# How can two helices hold a surface of rings, grease and charge?

What does a small protein need in order to hold a surface that mixes aromatic rings, other greasy side chains and charges of both signs? Greasy side chains want to be covered, charged ones want an opposite partner, and polar backbone groups want a hydrogen bond. One binder has to meet all three demands at once.

The surface belongs to a DUF3168 domain-containing protein from Clostridium, and the binder is a 65-residue minibinder. Nothing here was measured: the structures and the changes in binding are all computed.

Target sequence: MSKTIELRKLIVKLLKEVNKSVFYENANDKAEYPYIVYNLDNMNTVNYPRNDIILTIDVWDRNKDTVTVETLADKIEDILNMLNKPNEKSFPTFYLEDRMSIDDEDPLIRRRQLKFKIENYYIGG

Starting binder: MSESRAGRRARERELNARQWAIRNKEFAEAEKLLAELRAAGGSREDLRALLREYFEKILEEFAKL

Folding the sequences together gives this model.
Amino acid sequence: MSKTIELRKLIVKLLKEVNKSVFYENANDKAEYPYIVYNLDNMNTVNYPRNDIILTIDVWDRNKDTVTVETLADKIEDILNMLNKPNEKSFPTFYLEDRMSIDDEDPLIRRRQLKFKIENYYIGG
Amino acid sequence: MSESRAGRRARERELNARQWAIRNKEFAEAEKLLAELRAAGGSREDLRALLREYFEKILEEFAKL
Repeated sequence: MSKTIELRKLIVKLLKEVNKSVFYENANDKAEYPYIVYNLDNMNTVNYPRNDIILTIDVWDRNKDTVTVETLADKIEDILNMLNKPNEKSFPTFYLEDRMSIDDEDPLIRRRQLKFKIENYYIGG
Repeated sequence: MSESRAGRRARERELNARQWAIRNKEFAEAEKLLAELRAAGGSREDLRALLREYFEKILEEFAKL
């Protein structure tokens, strides 16, 4: 299994501890609030022993207040920041780089974006 | 006496921070040694073995926390 797919499986598993609704890249048109969308972007060329990746996580809610969206963002931060998740072939680590509120044209839409740097040390096949 | 949910979360955050310090130290050393081994003509198998030693070293240190 590719290291990218293994990393996505890990991320989905961790995010589903926070919220049942988790999407890669885009939510579908039937997504119900609250939901989480995540994206992965490679920062540099893959060089042994480490692959650097930016994980961007958006938490979406539609609500009169921000309690739900902030609570979910806090839980994501608590779970992922400074996390080490080694397995037999790799040692992905997560570090929080940024957290921001993003405004929407609809004032009831609540969006929090977190960016984590993933440093994935891997032994290879 | 059982640990509260809030107390467990705080302990987990502290554990992550301590593990992070260990991980930073050990991988900085590993990267230096890997670069030296590569420059000395080490094989891919040699590089893998060295990195695995550091995975194991870090996990042993985590177990002591």

Where do the two meet? Two binder helices do the work. In the starting model, helix 1 offers W20 to M82, T93, F94 and Y95 of the target, and pairs R13 with D78, R23 with E119, and E31 with R50. Helix 2 lays F55 and F62 near the target's F91, while L51, R48 and R52 meet its I123 loop. Each design below changes the best design so far, and a swap is carried forward only if the prediction improves.

## E31W

What if E31, on helix 1, becomes tryptophan? The glutamate forms a salt bridge with the target's R50, and it both hydrogen-bonds to and rests against Y121.

Worse, according to the prediction, so E31 stays. W31 lies against P49, R50 and Y121, so contact is not lacking. What disappears is the negative charge facing R50, and that is a possible cost of the swap.

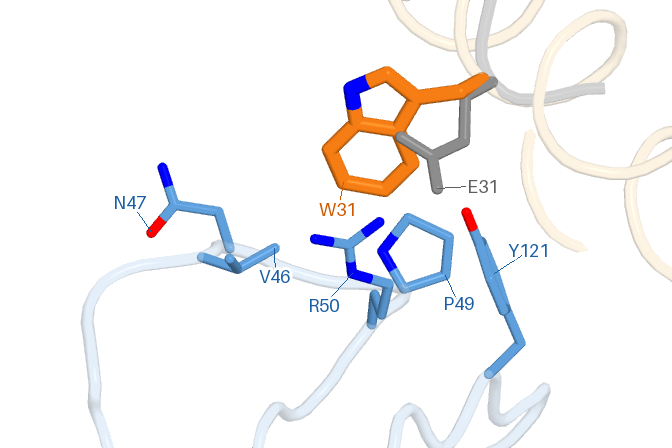
Close-up of E31W, with the old side chain in gray, the new one in orange and target residues V46, N47, P49, R50 and Y121 in blue. The close-ups each come from a single predicted structure, whose polar contacts are dashed; some don't hold up in repeat predictions, and the text doesn't count them.

## L47F

How does the interaction change if L47, near the start of helix 2, becomes phenylalanine? The leucine only grazes the target's Y48.

The interaction is predicted to be enhanced, and F47 joins the best design so far. The new ring sits firmly against Y48, and the neighboring R44 now meets Y48 too. A larger, aromatic side chain probably covers this tyrosine better than leucine does.

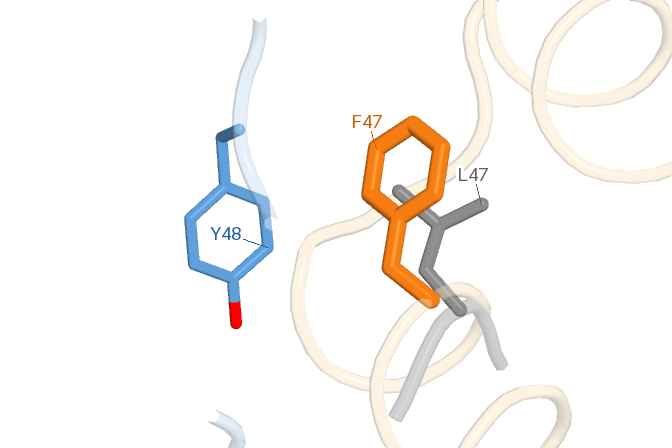
Close-up of L47F beside Y48 of the target.

## R48M

Would methionine be worth keeping at position 48 of helix 2? The arginine there lies along the target's I123, and its side chain hydrogen-bonds to that residue's backbone.

No, predicted binding declines sharply with it, and R48 stays. The binder settles in a different position, where M48 touches P86, F91 and I123. Methionine has no charge and cannot replace the arginine's hydrogen bond, which may be why the original placement is lost.

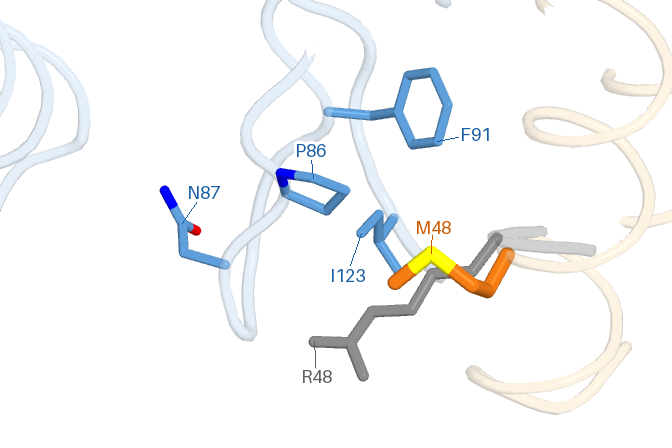
Close-up of R48M, with the old binder laid onto the new pose, near P86, N87, F91 and I123 of the target.

## F62A

Does the binder hold more strongly if F62, close to the end of helix 2, is cut back to alanine? The phenylalanine covers the target's N84 and F91.

No, it is predicted to bind far more weakly, and F62 stays. The model no longer finds a placement it can trust, so there are no new contacts to read. Alanine is much smaller and has no ring, so it likely leaves F91 poorly covered.

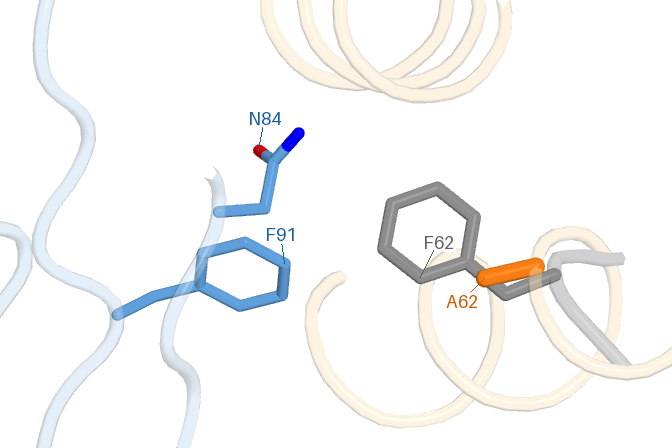
Close-up of F62A, laid onto the earlier design's pose, near N84 and F91 of the target.

## R23F

What about phenylalanine at position 23, midway along helix 1? The arginine touches N84 and T93, hydrogen-bonds to T93, and forms a salt bridge with E119, all on the target's strands.

Much worse, by prediction, and R23 stays. Again the model gives no reliable placement. Phenylalanine has neither charge nor hydrogen-bonding groups in its side chain, so it cannot answer E119 or T93, which is a likely cause.

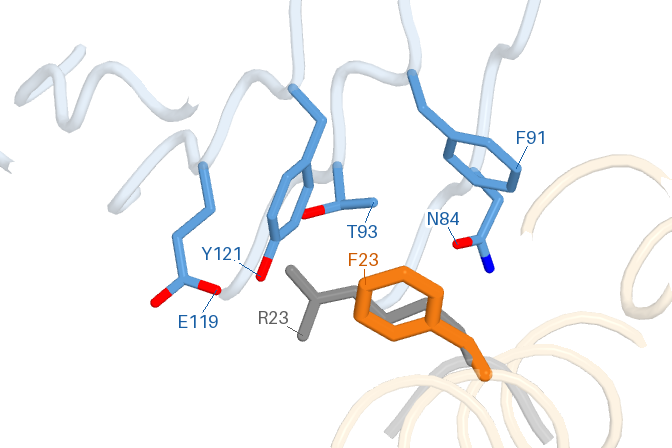
Close-up of R23F, laid onto the earlier design's pose, near N84, F91, T93, E119 and Y121 of the target.

## R13W and I58N

How does the interaction respond to two swaps together, R13 to tryptophan on helix 1 and I58 to asparagine on helix 2? R13 forms a salt bridge with the target's D78, and I58 lies against F91.

The interaction is predicted to be greatly diminished, and neither swap is kept. The placement is not reliable enough to read contacts from. One swap removes a charge that suits D78, and the other puts a polar group beside a greasy ring. Either could hurt, and this design cannot separate them.

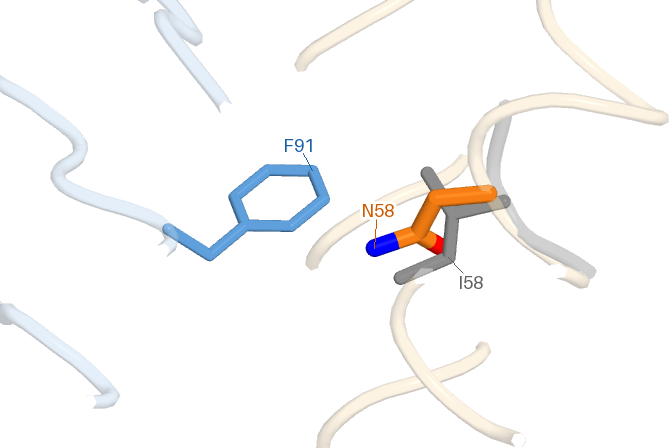
Close-up of I58N, laid onto the earlier design's pose, near F91 of the target.

## N16S

If N16 on helix 1 becomes serine, is the swap worth keeping? The asparagine side chain hydrogen-bonds to the backbone of the target's N81 and also rests on M82.

No, binding is predicted to fall a great deal with it, and N16 stays. The binder shifts to another position, where S16 has only a slight contact with E97. Serine is polar but shorter, so it probably cannot both reach N81 and cover M82.

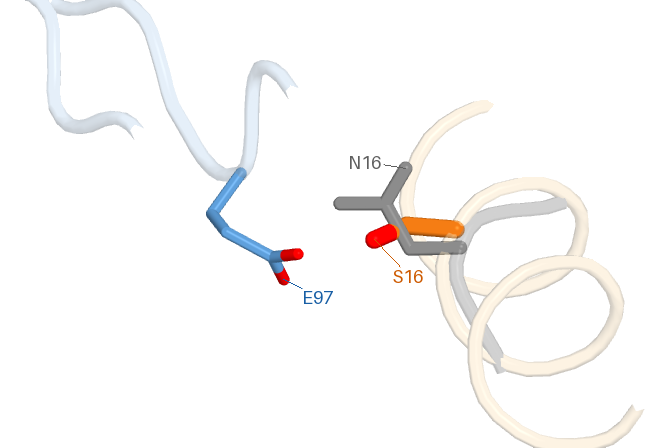
Close-up of N16S, with the old binder laid onto the new pose, near E97 of the target.

## L34I and R48K

Does the binder hold more strongly with L34 changed to isoleucine on helix 1 and R48 changed to lysine on helix 2? L34 rests on the target's P49. R48 lies along I123 and hydrogen-bonds to its backbone.

Yes, it is predicted to bind more strongly, and both swaps are carried forward. I34 still covers P49, and K48 still touches I123, though without the hydrogen bond. Elsewhere, N16 now meets L83 and F47 reaches P49. Lysine keeps the positive charge that methionine lacked, which may be why it is tolerated. Which swap brings the gain is unresolved.

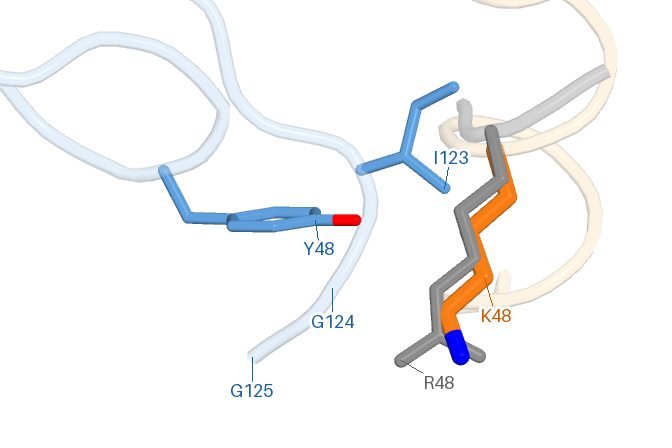
Close-up of R48K near Y48, I123, G124 and G125 of the target.

## E31K and F47I

What if E31 becomes lysine and F47 becomes isoleucine in the same design? E31 holds its salt bridge with the target's R50 and its contacts with Y121, while F47 covers Y48 and P49.

A tie, as far as the prediction can tell, so the best design so far stands unchanged. K31 has no lasting contact with the target, and L51 lets go of Y121, yet I47 still covers Y48 and P49. Losing the E31 salt bridge is therefore not always costly overall, unless the other swap makes up for it. The contacts do not settle which.

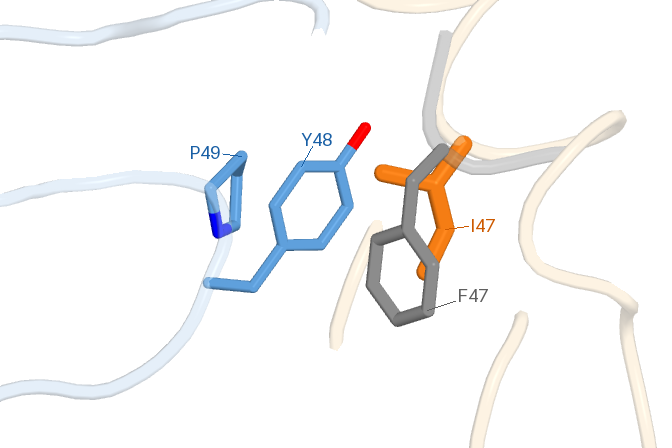
Close-up of F47I near Y48 and P49 of the target.

## R44E

How does the interaction change when R44, at the start of helix 2, becomes glutamate? The arginine lies against the target's Y48.

The interaction is predicted to be diminished, and R44 stays. E44 makes no lasting contact. R38 also loses its hydrogen bond to the backbone of Y48, and F47 loses P49, although E31 gains P49. Glutamate is shorter and carries the opposite charge, so it is probably a poorer cover for the tyrosine.

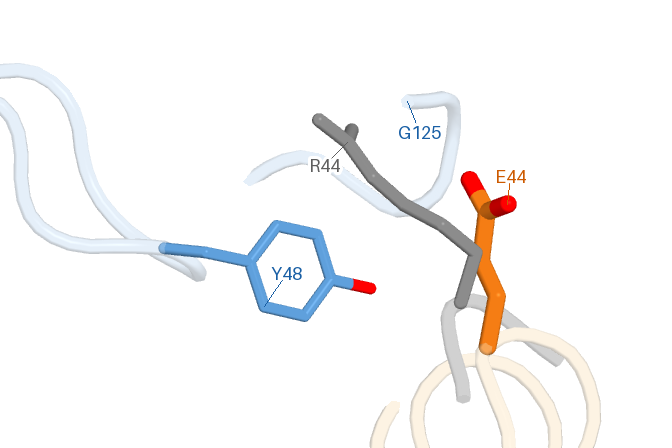
Close-up of R44E near Y48 and G125 of the target.

## K48W

Would tryptophan at position 48 be worth keeping? The lysine now there rests on the target's I123.

No, predicted binding drops steeply with it, and K48 stays. W48 gathers many contacts, touching K89, S90, F91 and I123 and hydrogen-bonding to the backbone of N87, but the whole binder has moved to make them. Tryptophan is bulky and uncharged, so it likely does not fit the original arrangement.

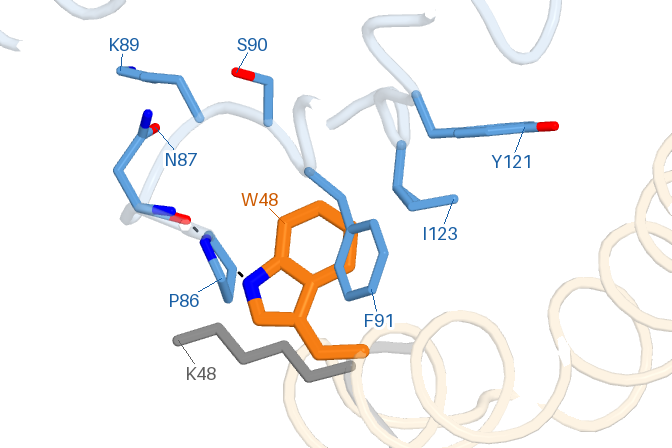
Close-up of K48W, with the old binder laid onto the new pose, near P86, N87, K89, S90, F91, Y121 and I123 of the target.

## R52Y

Does tyrosine at position 52 of helix 2 strengthen the hold? The arginine there lies against the target's I123.

No, the design is predicted to bind much more weakly, and R52 stays. The binder takes up a different position, with Y52 against P86 and F91 and no longer against I123. Swapping a long charged side chain for a ring apparently favors another placement, though the contacts do not show why it is so much poorer.

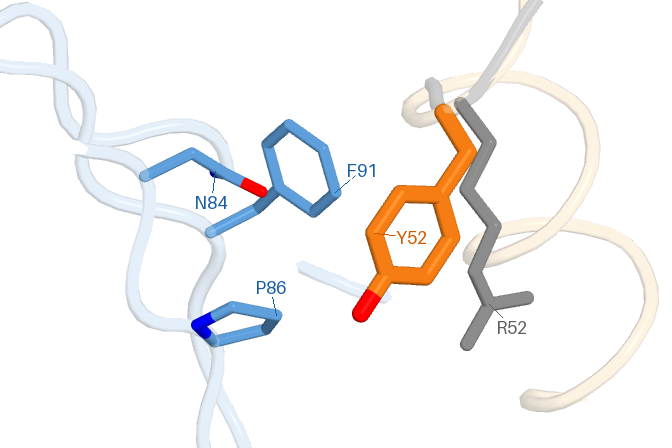
Close-up of R52Y, with the old binder laid onto the new pose, near N84, P86 and F91 of the target.

## F47I and F62G

What if both phenylalanines of helix 2 change, F47 to isoleucine and F62 to glycine? F47 covers the target's Y48 and P49, and F62 covers N84 and F91.

Much worse, the prediction says, and both phenylalanines stay. No trustworthy placement emerges. Glycine has no side chain to cover F91, and alanine alone at position 62 was also predicted to be very damaging. That makes F62G the likelier culprit, although this pair does not prove it.

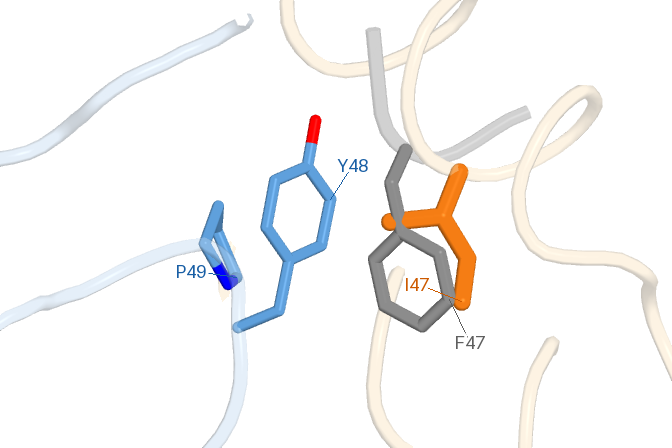
Close-up of F47I near Y48 and P49 of the target.

## R23Y

How does the interaction fare if R23 becomes tyrosine, a ring that carries a hydroxyl? The arginine still touches N84 and T93, hydrogen-bonds to T93, and pairs with E119.

The interaction is predicted to be severely diminished, and R23 stays. The model offers no dependable placement. Tyrosine can form hydrogen bonds but has no positive charge for E119, so polarity alone does not seem to be enough here.

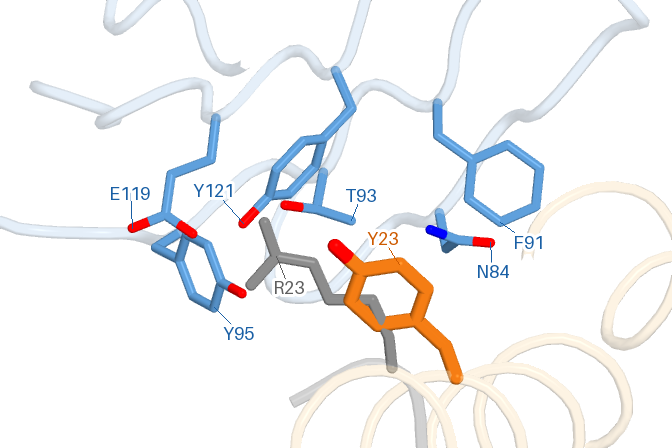
Close-up of R23Y near N84, F91, T93, Y95, E119 and Y121 of the target.

## L59A

Is alanine worth keeping at position 59 of helix 2? The leucine rests on the target's P86.

No, binding is predicted to decline heavily with it, and L59 stays. A59 has no lasting contact with the target, and F47 loses its hold on P49. Alanine is probably too small to cover P86.

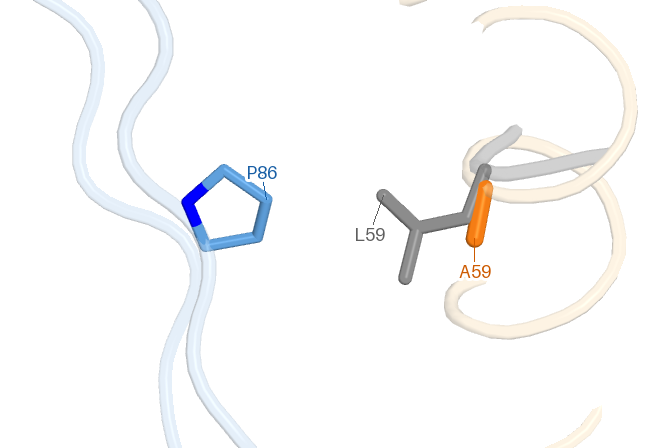
Close-up of L59A near P86 of the target.

## W20F

Does the binder hold more strongly if W20 on helix 1 becomes phenylalanine? The tryptophan covers M82, T93 and Y95 on the target's strands.

Yes, it is predicted to bind more strongly, and F20 joins the best design so far. F20 touches the same three residues, so the contacts do not explain the gain. A smaller ring may simply fit more comfortably.

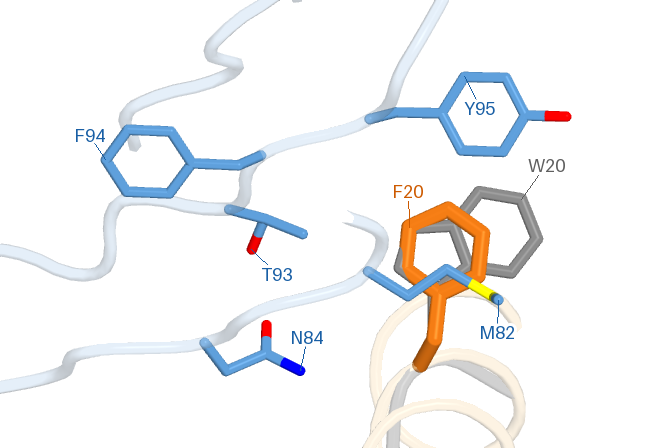
Close-up of W20F near M82, N84, T93, F94 and Y95 of the target.

## F20L

If a smaller ring is possible at position 20, what about no ring at all? F20, which covers the target's M82, T93 and Y95, becomes leucine.

Worse, by prediction, and F20 stays. L20 keeps M82 and Y95 but loses T93. R23 and N24 both gain hydrogen bonds to Y95, while R23 no longer rests against E119. The missing aromatic ring is a plausible cost that those new bonds do not repay.

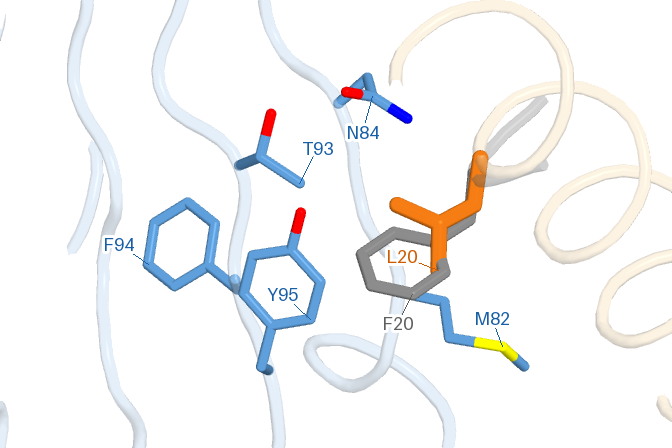
Close-up of F20L near M82, N84, T93, F94 and Y95 of the target.

## F27Y and R44K

How does the interaction change with F27 turned to tyrosine on helix 1 and R44 to lysine on helix 2? F27 covers the target's F91 and Y121, and R44 lies against Y48.

The interaction is predicted to be diminished, and neither swap is kept. Y27 holds the same two residues, but K44 has only slight contact with Y48 and G125. L51 also loses Y122, while R13 gains contact with D78. The weaker cover at Y48 may matter, but the added hydroxyl at position 27 cannot be ruled out.

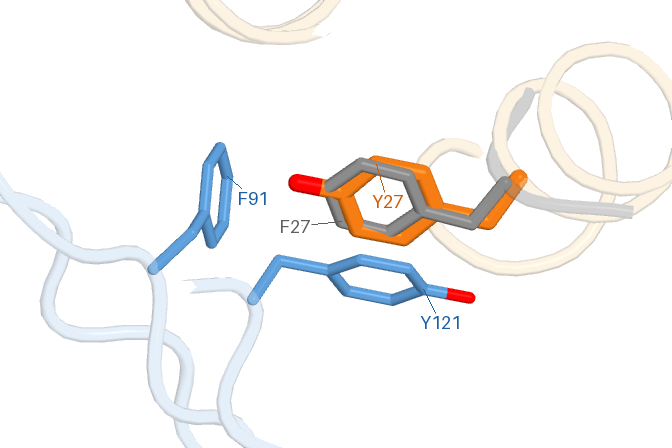
Close-up of F27Y near F91 and Y121 of the target.

## R23N

Would asparagine be worth keeping at position 23? The arginine touches N84, T93 and E119, with a hydrogen bond to T93 and a salt bridge to E119.

No, predicted binding falls very sharply with it, and R23 stays. N23 hydrogen-bonds to both N84 and T93, and N24 gains a bond to Y95, but nothing at position 23 now reaches E119. Asparagine is shorter and uncharged, so the lost charge pairing is the likeliest cost.

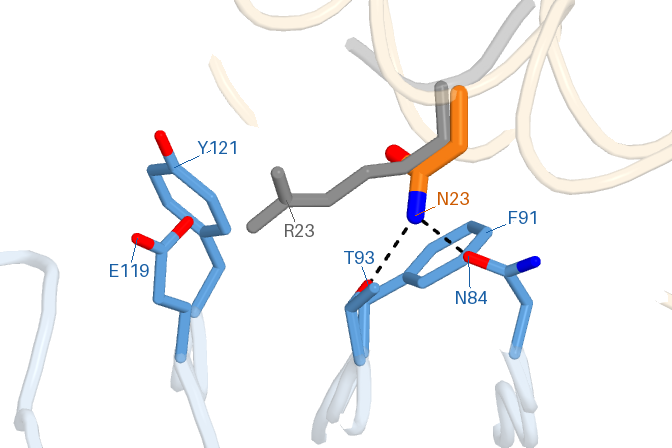
Close-up of R23N near N84, F91, T93, E119 and Y121 of the target.

## Which design comes out on top?

The overall best is the start with L47F, L34I, R48K and W20F. It is predicted to bind far better than the start, and its modelled interface is a confident one. One blemish remains: R9 sits close to the target's K75, which has the same charge.

Final binder: MSESRAGRRARERELNARQFAIRNKEFAEAEKLIAELRAAGGSREDFKALLREYFEKILEEFAKL

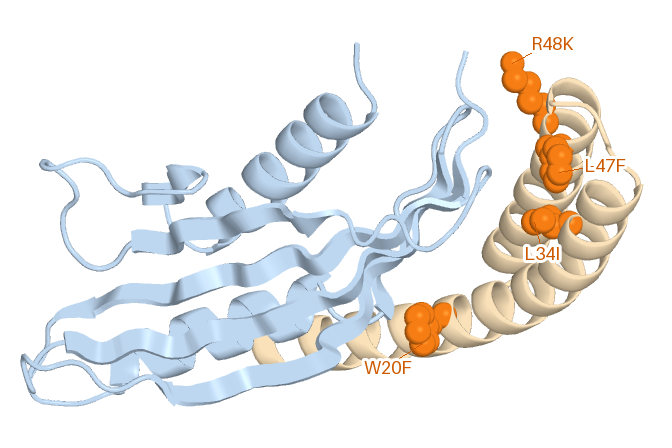
The whole final complex, with the target in pale blue, the binder in pale orange and the side chains that differ from the start as orange spheres.

## What does this target want from a binder?

On helix 1, the predictions favor arginine at position 23 most clearly. Phenylalanine, tyrosine and asparagine all fail badly there, so a long, positive side chain facing E119 and T93 looks essential. Position 16 favors asparagine over the shorter serine, beside N81 and M82. Position 20 favors a ring of modest size, with phenylalanine ahead of both tryptophan and leucine.

On helix 2, position 62 needs a large greasy side chain for F91. Alanine fails there, and glycine fails in a paired design. Position 59 needs leucine's bulk over P86. Position 48 accepts arginine or lysine beside I123, but not methionine or tryptophan, and position 52 favors arginine over tyrosine. Near Y48, phenylalanine improves on leucine at position 47, and arginine beats glutamate at position 44.

Where should the reader stay cautious? Glutamate beats tryptophan at position 31, yet lysine there tied when paired with F47I. R13, F27 and I58 were changed only alongside other swaps, so their own worth is unsettled, as is lysine's at position 44. L34I arrived together with R48K, so its share of that gain is unknown.

What is best avoided? The predictions warn against trading a charge that has a partner for a ring, and against shaving down the side chains that cover F91 and P86. They also warn against judging a swap by its number of contacts: K48W gains many and is still predicted to bind far more weakly.